An arginine stood out in the site on this target, a DUF982 domain-containing protein: in the starting model, its one side chain met a leucine, a glutamine and a glutamate of the binder. All structures and changes in binding described here were computed, not measured.

Target sequence: MVKLDDGVFDPAVKVHSARAGQVQHIGSARKAAEWLLNEWPMKIDTAKARVARKACLEVLEGQRKAAAARKAFREAAEEAGILIDDDSRPPTGTVKRNR

Starting minibinder, 86 residues: SPVMYELFIILLLRFQDIKEEAADKGIPIEFTAELPELPNGELVRIEFVNTKTGKTYIMEVTSSVPKKDAVKYFRDTSERALRELQ

Backbone model:
């Protein structure tokens, strides 16, 4: 077990970067950890942000599956109001009818 | 992109965990971490300070430490730092 393991998120978690005004695709526990350490929007330490940091740590230390960190990070992003949820996009074939 | 960058992220996460744990116990800790400047070796130096008492604790980790051993070292050192900073 000697490979580097970033803890791949499948699918990535999409978040809004208030700092850059851009959508960011967080595709791994390592990337999520970088976000939680440097880019967290309010720099206020919330319970879900703490859970996400610990889950990312455990993944990077090889003690937890990436899916657990993904879930925790998504919940923290939702609490912070920066989550962009692609799963809520309109159904295929939705037609604008206001014409 | 080196293995050392991933190790540095793990260190920062561990140190944030220590800071949170200490704060839960009423021990205000700050830390400063510096990446090494040496071209042939990397040394991460972290200084912890109990901001109420001024007590300090310093740890240093080199890039020659395997990730598995570095994780154990950080966990053990973190527990010691928390005890020493009380």
């Amino acid at each position: 077990m000697v490979k580097l393991d970033d803890g791949v998120f499948d699918p990535a978690v999409k978040v809004h970067s208030a700092r850059a005004g851009q959508v960011q695709h967080i595709g791994s526990a390592r990337k999520a950890a970088e976000w939680l350490l440097n880019e967290w929007p309010m720099k206020i330490d919330t319970a879900k942000a703490r859970v996400a940091r610990k889950a990312c740590l455990e993944v990077l230390e090889g003690q937890r599956k990436a899916a657990a960190a993904r879930k925790a990070f998504r919940e923290a992003a939702e609490e912070a109001g920066i989550l962009i949820d692609d799963d809520s996009r309109p159904p295929t074939g939705t037609v604008k009818r206001n014409r | 992109s080196p293995v050392m960058y991933e190790l540095f992220i793990i260190l920062l996460l561990r140190f944030q965990d220590i800071k949170e744990e200490a704060a839960d116990k009423g021990i205000p800790i700050e830390f400063t971490a510096e990446l090494p400047e040496l071209p042939n070796g990397e040394l991460v130096r972290i200084e912890f300070v109990n901001t109420k008492t001024g007590k300090t604790y310093i740890m240093e980790v080199t890039s020659s430490v395997p990730k598995k051993d570095a994780v154990k070292y950080f966990r053990d050192t973190s527990e010691r730092a928390l005890r020493e900073l009380q």

The binder laid its first helix along the target's helices and a loop near the target's N-terminus, with its second helix adding a few contacts. Each trial made one or more swaps in the working design, the best variant up to that point. Target residues are labelled as such, and all others belong to the binder.

The first trial, Leu13Tyr, was worth a look because it severely impaired predicted binding. Leu13 had nestled among target Ala33, Leu37, Arg53 and Leu57, whereas the variant could not be placed reliably. A bulky ring with a polar tip probably did not fit this largely nonpolar space.

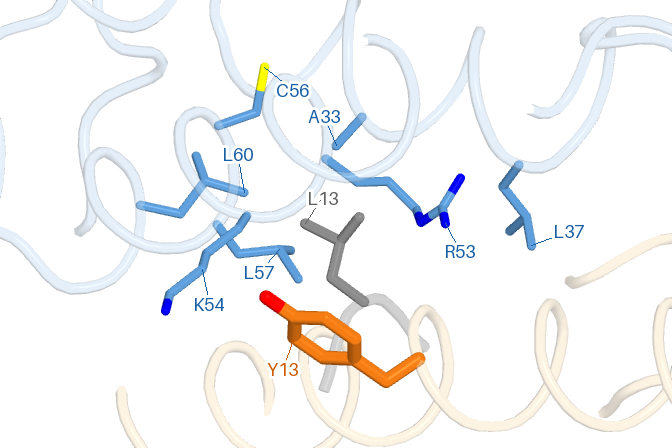
Leu13Tyr, with the old side chain in gray, the new one in orange, and target residues including Ala33, Leu37, Arg53 and Leu57 in blue. In every panel, a dashed line is a polar contact in that particular model; only those that persist from model to model count as bonds in the text.

Once Leu12Tyr was made, the modelled interaction was badly undermined. Leu12 had rested against target Leu37, a simple pairing of hydrophobic side chains. Tyrosine may have been too large there, though no trustworthy complex emerged to show it.

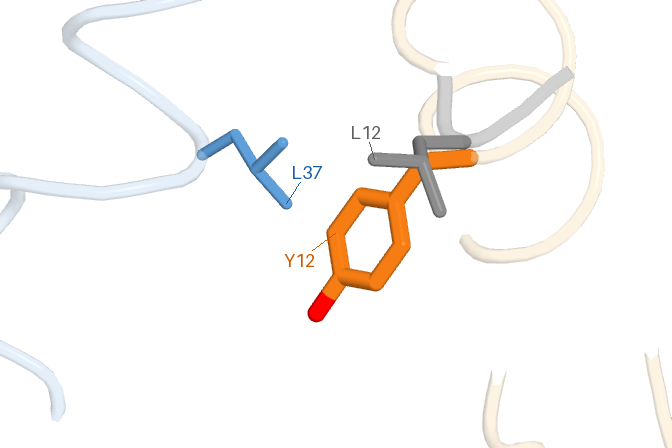
Leu12Tyr beside target Leu37.

For the variant with Val3Trp, Tyr5Asn, Glu6Arg and Gln16Trp, predicted binding strength persisted at about the same level. Arg6 turned a like-charge encounter with target Asp6 into a salt bridge and hydrogen-bonded to the backbone of target Leu60, while Trp16 added contact with target Leu37. However, Asn5 lost the tyrosine's packing and hydrogen bond with target Glu34, and Trp3 only grazed target Leu4. Gains and losses may have cancelled, and the swaps were not kept.

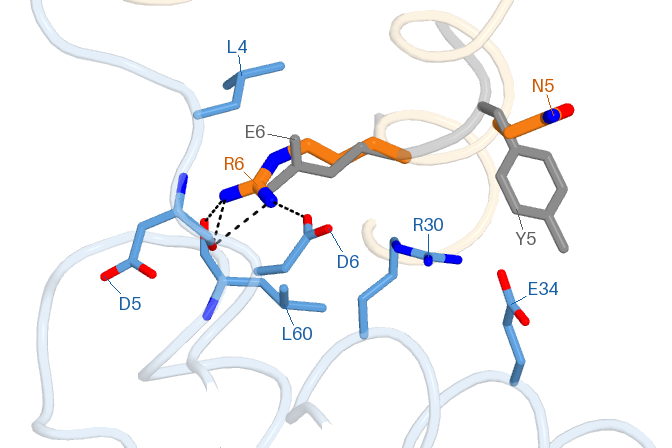
Glu6Arg and Tyr5Asn, with target Leu4, Asp6, Glu34 and Leu60.

Asp24His deserved attention because it impaired predicted binding. Asp24 had formed a salt bridge with target Arg50, which a mostly neutral histidine would be unlikely to replace. That remained an inference, since the variant's placement was uncertain.

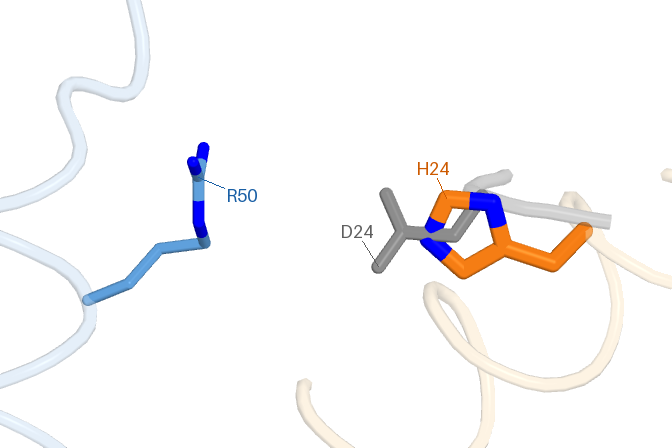
Asp24His beside target Arg50.

With Glu20Gln in place, the computed interaction was roughly preserved, and the working design stayed unchanged. Glu20 had formed salt bridges with target Arg50 and Arg53 but also lay near the negative target Asp45. Gln20 made no lasting contact, so removing the charge perhaps gave up attraction and repulsion in similar measure.

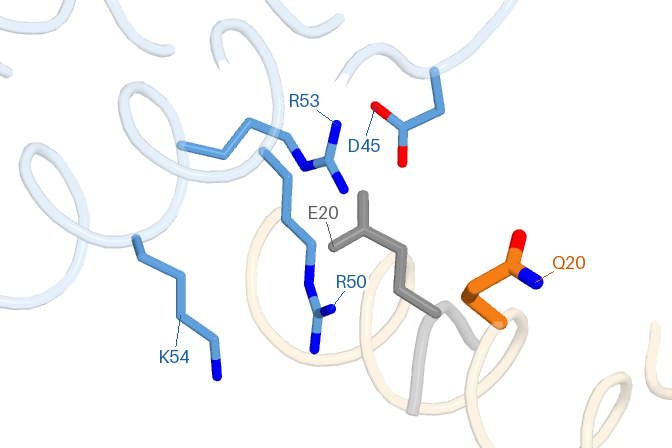
Glu20Gln, with target Asp45, Arg50, Arg53 and Lys54.

For the variant combining Ile9Val, Ile10Lys, Leu12Asp and Gln16Asp, predicted binding strength shrank sharply. The original side chains had leaned on target Glu34, Leu60, Leu37 and Arg53, respectively, and the variant found no dependable binding position. Putting charges against the target's leucines was a plausible cost, but no single swap could be blamed.

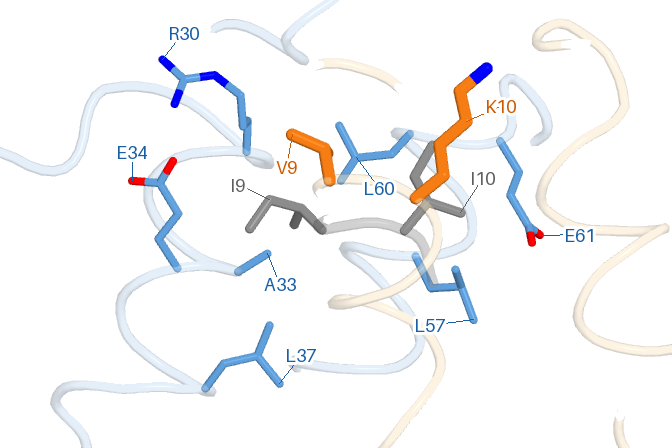
Ile9Val and Ile10Lys laid onto the earlier design's pose, with target Glu34, Leu57 and Leu60.

Leu13Ile was instructive because it greatly impaired modelled binding, leaving the complex poorly defined. Isoleucine matches leucine in size and hydrophobicity but branches closer to the backbone. The space between target Ala33, Leu37 and Leu57 therefore seemed sensitive to shape, although isoleucine's lower helix propensity could also have contributed.

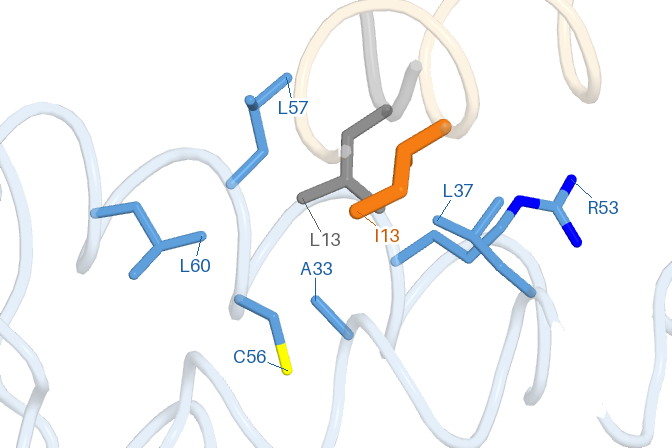
Leu13Ile among target Ala33, Leu37, Arg53 and Leu57.

Once Leu13Phe was made, the predicted interaction was heavily undermined, and no convincing arrangement replaced the leucine's contacts. Phenylalanine lacks tyrosine's hydroxyl, so polarity alone could not account for the first trial. Both rings probably fitted this space poorly.

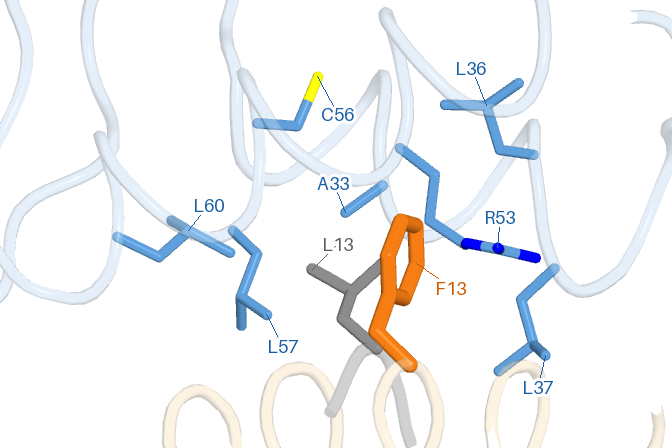
Leu13Phe among target Ala33, Leu36, Leu37 and Leu57.

For the variant carrying Leu12His, Glu20Asn, Val71Glu and Arg75Met, expected binding strength fell steeply. Val71 had touched target Glu61, with Arg75 just in reach, so these swaps put a negative charge near that glutamate and removed a positive one. The contacts of Leu12 and Glu20 were also at risk, and without a reliable structure or separate swaps the cause stayed open.

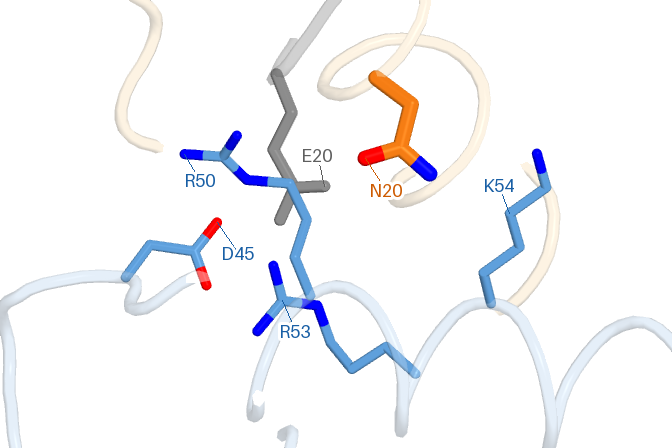
Glu20Asn, with target Asp45, Arg50, Arg53 and Lys54.

The set Glu6Gln, Leu12Phe, Leu13Phe and Gln16Met merited a look because it strongly impaired predicted binding. Aromatic rings replaced both leucines that had met target Leu37, and the model settled on no credible complex. Leu13Phe had been very damaging alone and may have sufficed here.

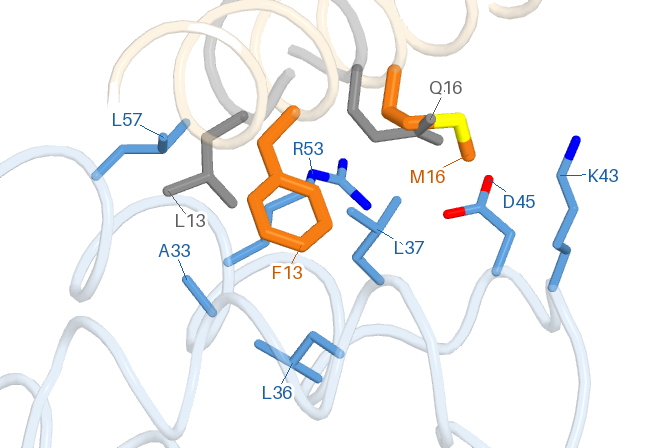
Leu13Phe and Gln16Met, with target Leu37, Asp45, Arg53 and Leu57.

Once Glu6His was made, the predicted interaction was strengthened, and the swap entered the working design. Glu6 had lain against target Leu4 with its charge close to target Asp6. His6 kept the Leu4 contact and added one with target Asp5. A largely neutral ring probably suited this acidic loop by offering a packing surface without repulsion.

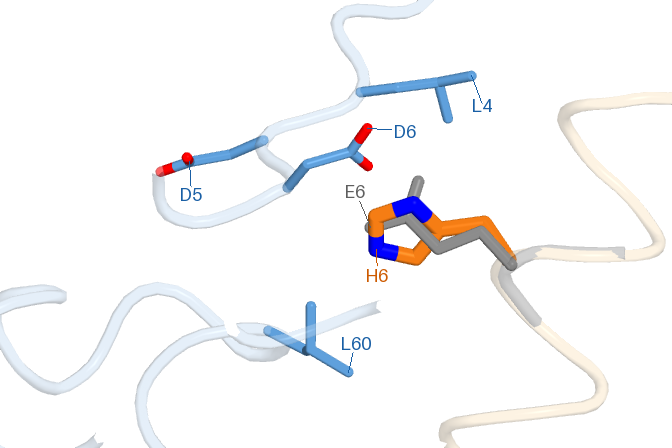
Glu6His, with target Leu4, Asp5, Asp6 and Leu60.

For the Lys67Phe variant, computed binding strength grew substantially, and this swap was carried forward too. Lys67, on the second helix, had hydrogen-bonded to the backbone of target Leu60 at the start, but in the working design it merely brushed target Val2. Phe67 settled against target Val2 and Leu4, plausibly covering their hydrophobic surface. His6 also gained a hydrogen bond to the backbone of target Leu60.

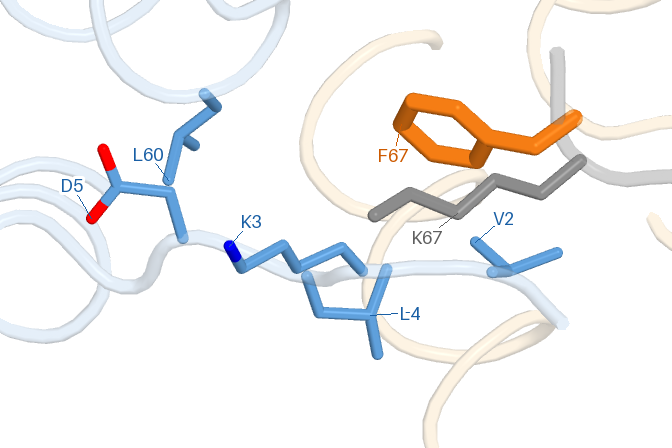
Lys67Phe, with target Val2, Leu4 and Leu60.

The combination of Pro2Tyr, Tyr5Ile, Ile10Trp and Phe67Leu was notable because it drastically impaired modelled binding. Ile10 had fitted against target Leu57, Leu60 and Glu61, where tryptophan may have been too bulky. The swaps also removed the Tyr5 hydroxyl and the Phe67 ring. No well-defined complex resulted, and the contributions could not be separated.

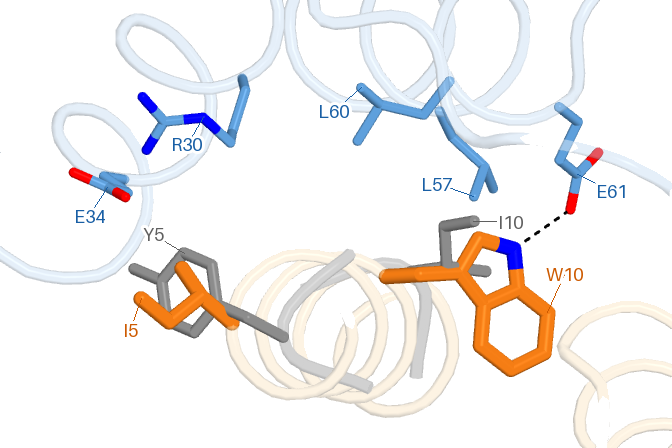
Ile10Trp and Tyr5Ile, with target Arg30, Glu34, Leu57, Leu60 and Glu61.

Once Leu11Gly, Leu12Gln, Phe15Ala and Ala22Leu were made, the predicted interaction was strengthened, and all four joined the working design. Gln12 still lay against target Leu37, while the other three positions had no persistent target contact before or after. Elsewhere, Leu13 reached target Cys56, and Glu20 lost its salt bridges to target Arg50 and Arg53. These contacts did not readily explain the gain.

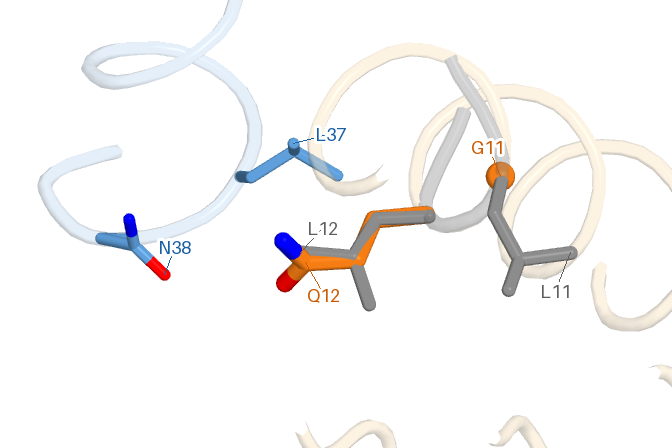
Leu12Gln and Leu11Gly, with target Leu37 and Asn38.

For the variant with Val3Glu, His6Ser, Gln12Arg and Val44Ile, predicted binding strength shrank. Glu3 lost the valine's contact with target Val2. Ser6 scarcely reached target Leu4 and gave up both packing and hydrogen bonding with target Leu60. Arg12 added a hydrogen bond to target Asn38, and position 44 stayed out of the interface. A looser hold near the target's N-terminal loop may have outweighed the new contacts.

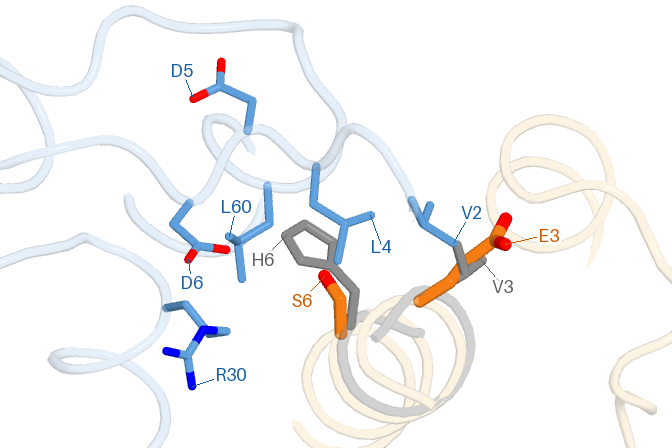
His6Ser and Val3Glu, with target Val2, Leu4, Asp6 and Leu60.

Phe67Ile was worth examining because it impaired computed binding. Where phenylalanine had covered target Val2 and Leu4, isoleucine only skimmed Leu4. Glu20 regained its salt bridges without making up the difference. Hydrophobicity alone seemed insufficient at position 67, where the ring's reach and breadth probably mattered.

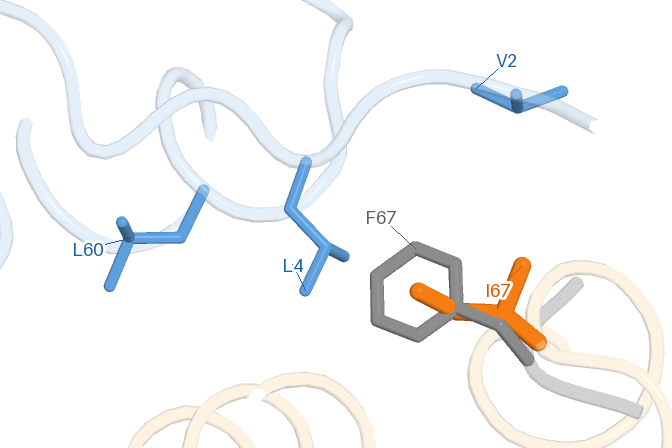
Phe67Ile, with target Val2, Leu4 and Leu60.

After Tyr5Phe, Leu13Ala, Arg14Glu and Arg75Met were introduced, the modelled interaction was severely undermined, and the binder's position became uncertain. Alanine probably underfilled the space Leu13 had occupied. Glu14 put a like charge where Arg14 had paired with target Glu61, and Phe5 lacked a hydroxyl to bond with target Glu34. Any of these could have contributed.

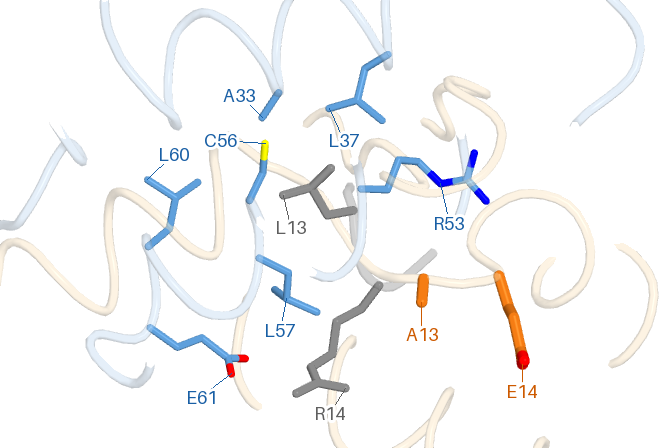
Leu13Ala and Arg14Glu laid onto the earlier design's pose, with target Leu37, Cys56, Leu57 and Glu61.

For the His6Leu variant, predicted binding strength declined. Leu6 touched target Arg30 and Leu60 but lost the contact with target Leu4 and the hydrogen bond to the Leu60 backbone. Among other shifts, Asp17 lost its salt bridge to target Arg53 while Glu20 gained one to target Arg50. Since leucine is also uncharged, histidine apparently offered more than relief from repulsion.

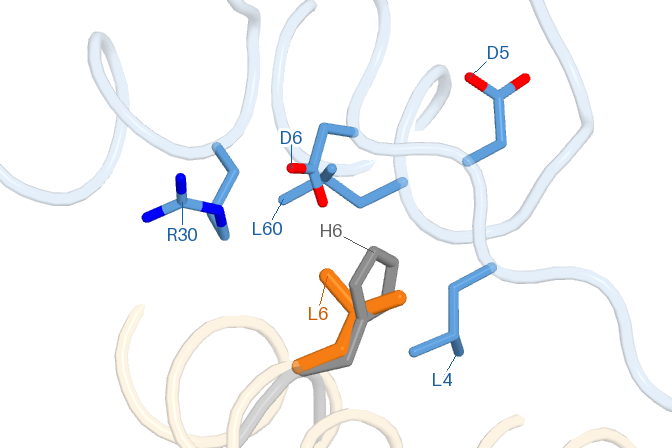
His6Leu, with target Leu4, Asp6, Arg30 and Leu60.

The best design overall came from the fourteenth trial and carried Glu6His, Leu11Gly, Leu12Gln, Phe15Ala, Ala22Leu and Lys67Phe. It was predicted to bind far better than the start, and its interface was modelled with confidence.

Final sequence: SPVMYHLFIIGQLRAQDIKEELADKGIPIEFTAELPELPNGELVRIEFVNTKTGKTYIMEVTSSVPFKDAVKYFRDTSERALRELQ

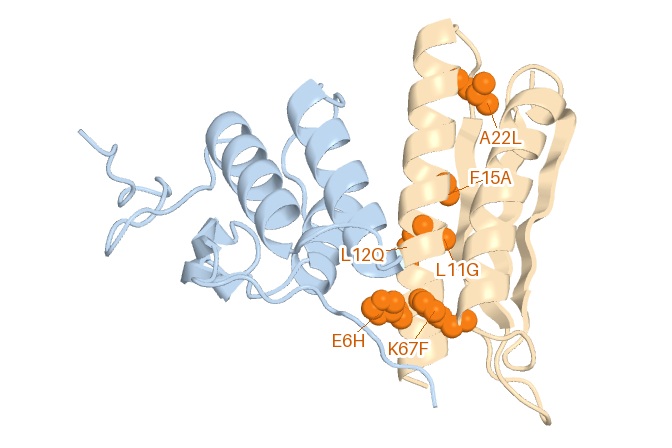
The whole final complex, with the target in pale blue, the binder in pale orange and the side chains that differ from the start as orange spheres.

Taken together, the predictions favored a helix anchored by leucine at position 13, seated among target Ala33, Leu37, Arg53, Cys56 and Leu57. Near the target's N-terminal loop they favored phenylalanine at 67, over target Val2 and Leu4, and histidine at 6, able to touch Leu4 while hydrogen-bonding to the target's Leu60 backbone. Aspartate was preferred to histidine at 24, opposite target Arg50, whereas the charge at 20 appeared dispensable. Position 12 accommodated leucine or, alongside other swaps, glutamine. The best model also retained Tyr5 against target Glu34, Ile10 against target Leu57 and Leu60, and Arg14 paired with target Glu61, though none was tested alone. The choices to avoid, on these predictions, were aromatic or beta-branched residues at 13, tyrosine at 12, glutamate or leucine at 6, and lysine or isoleucine at 67.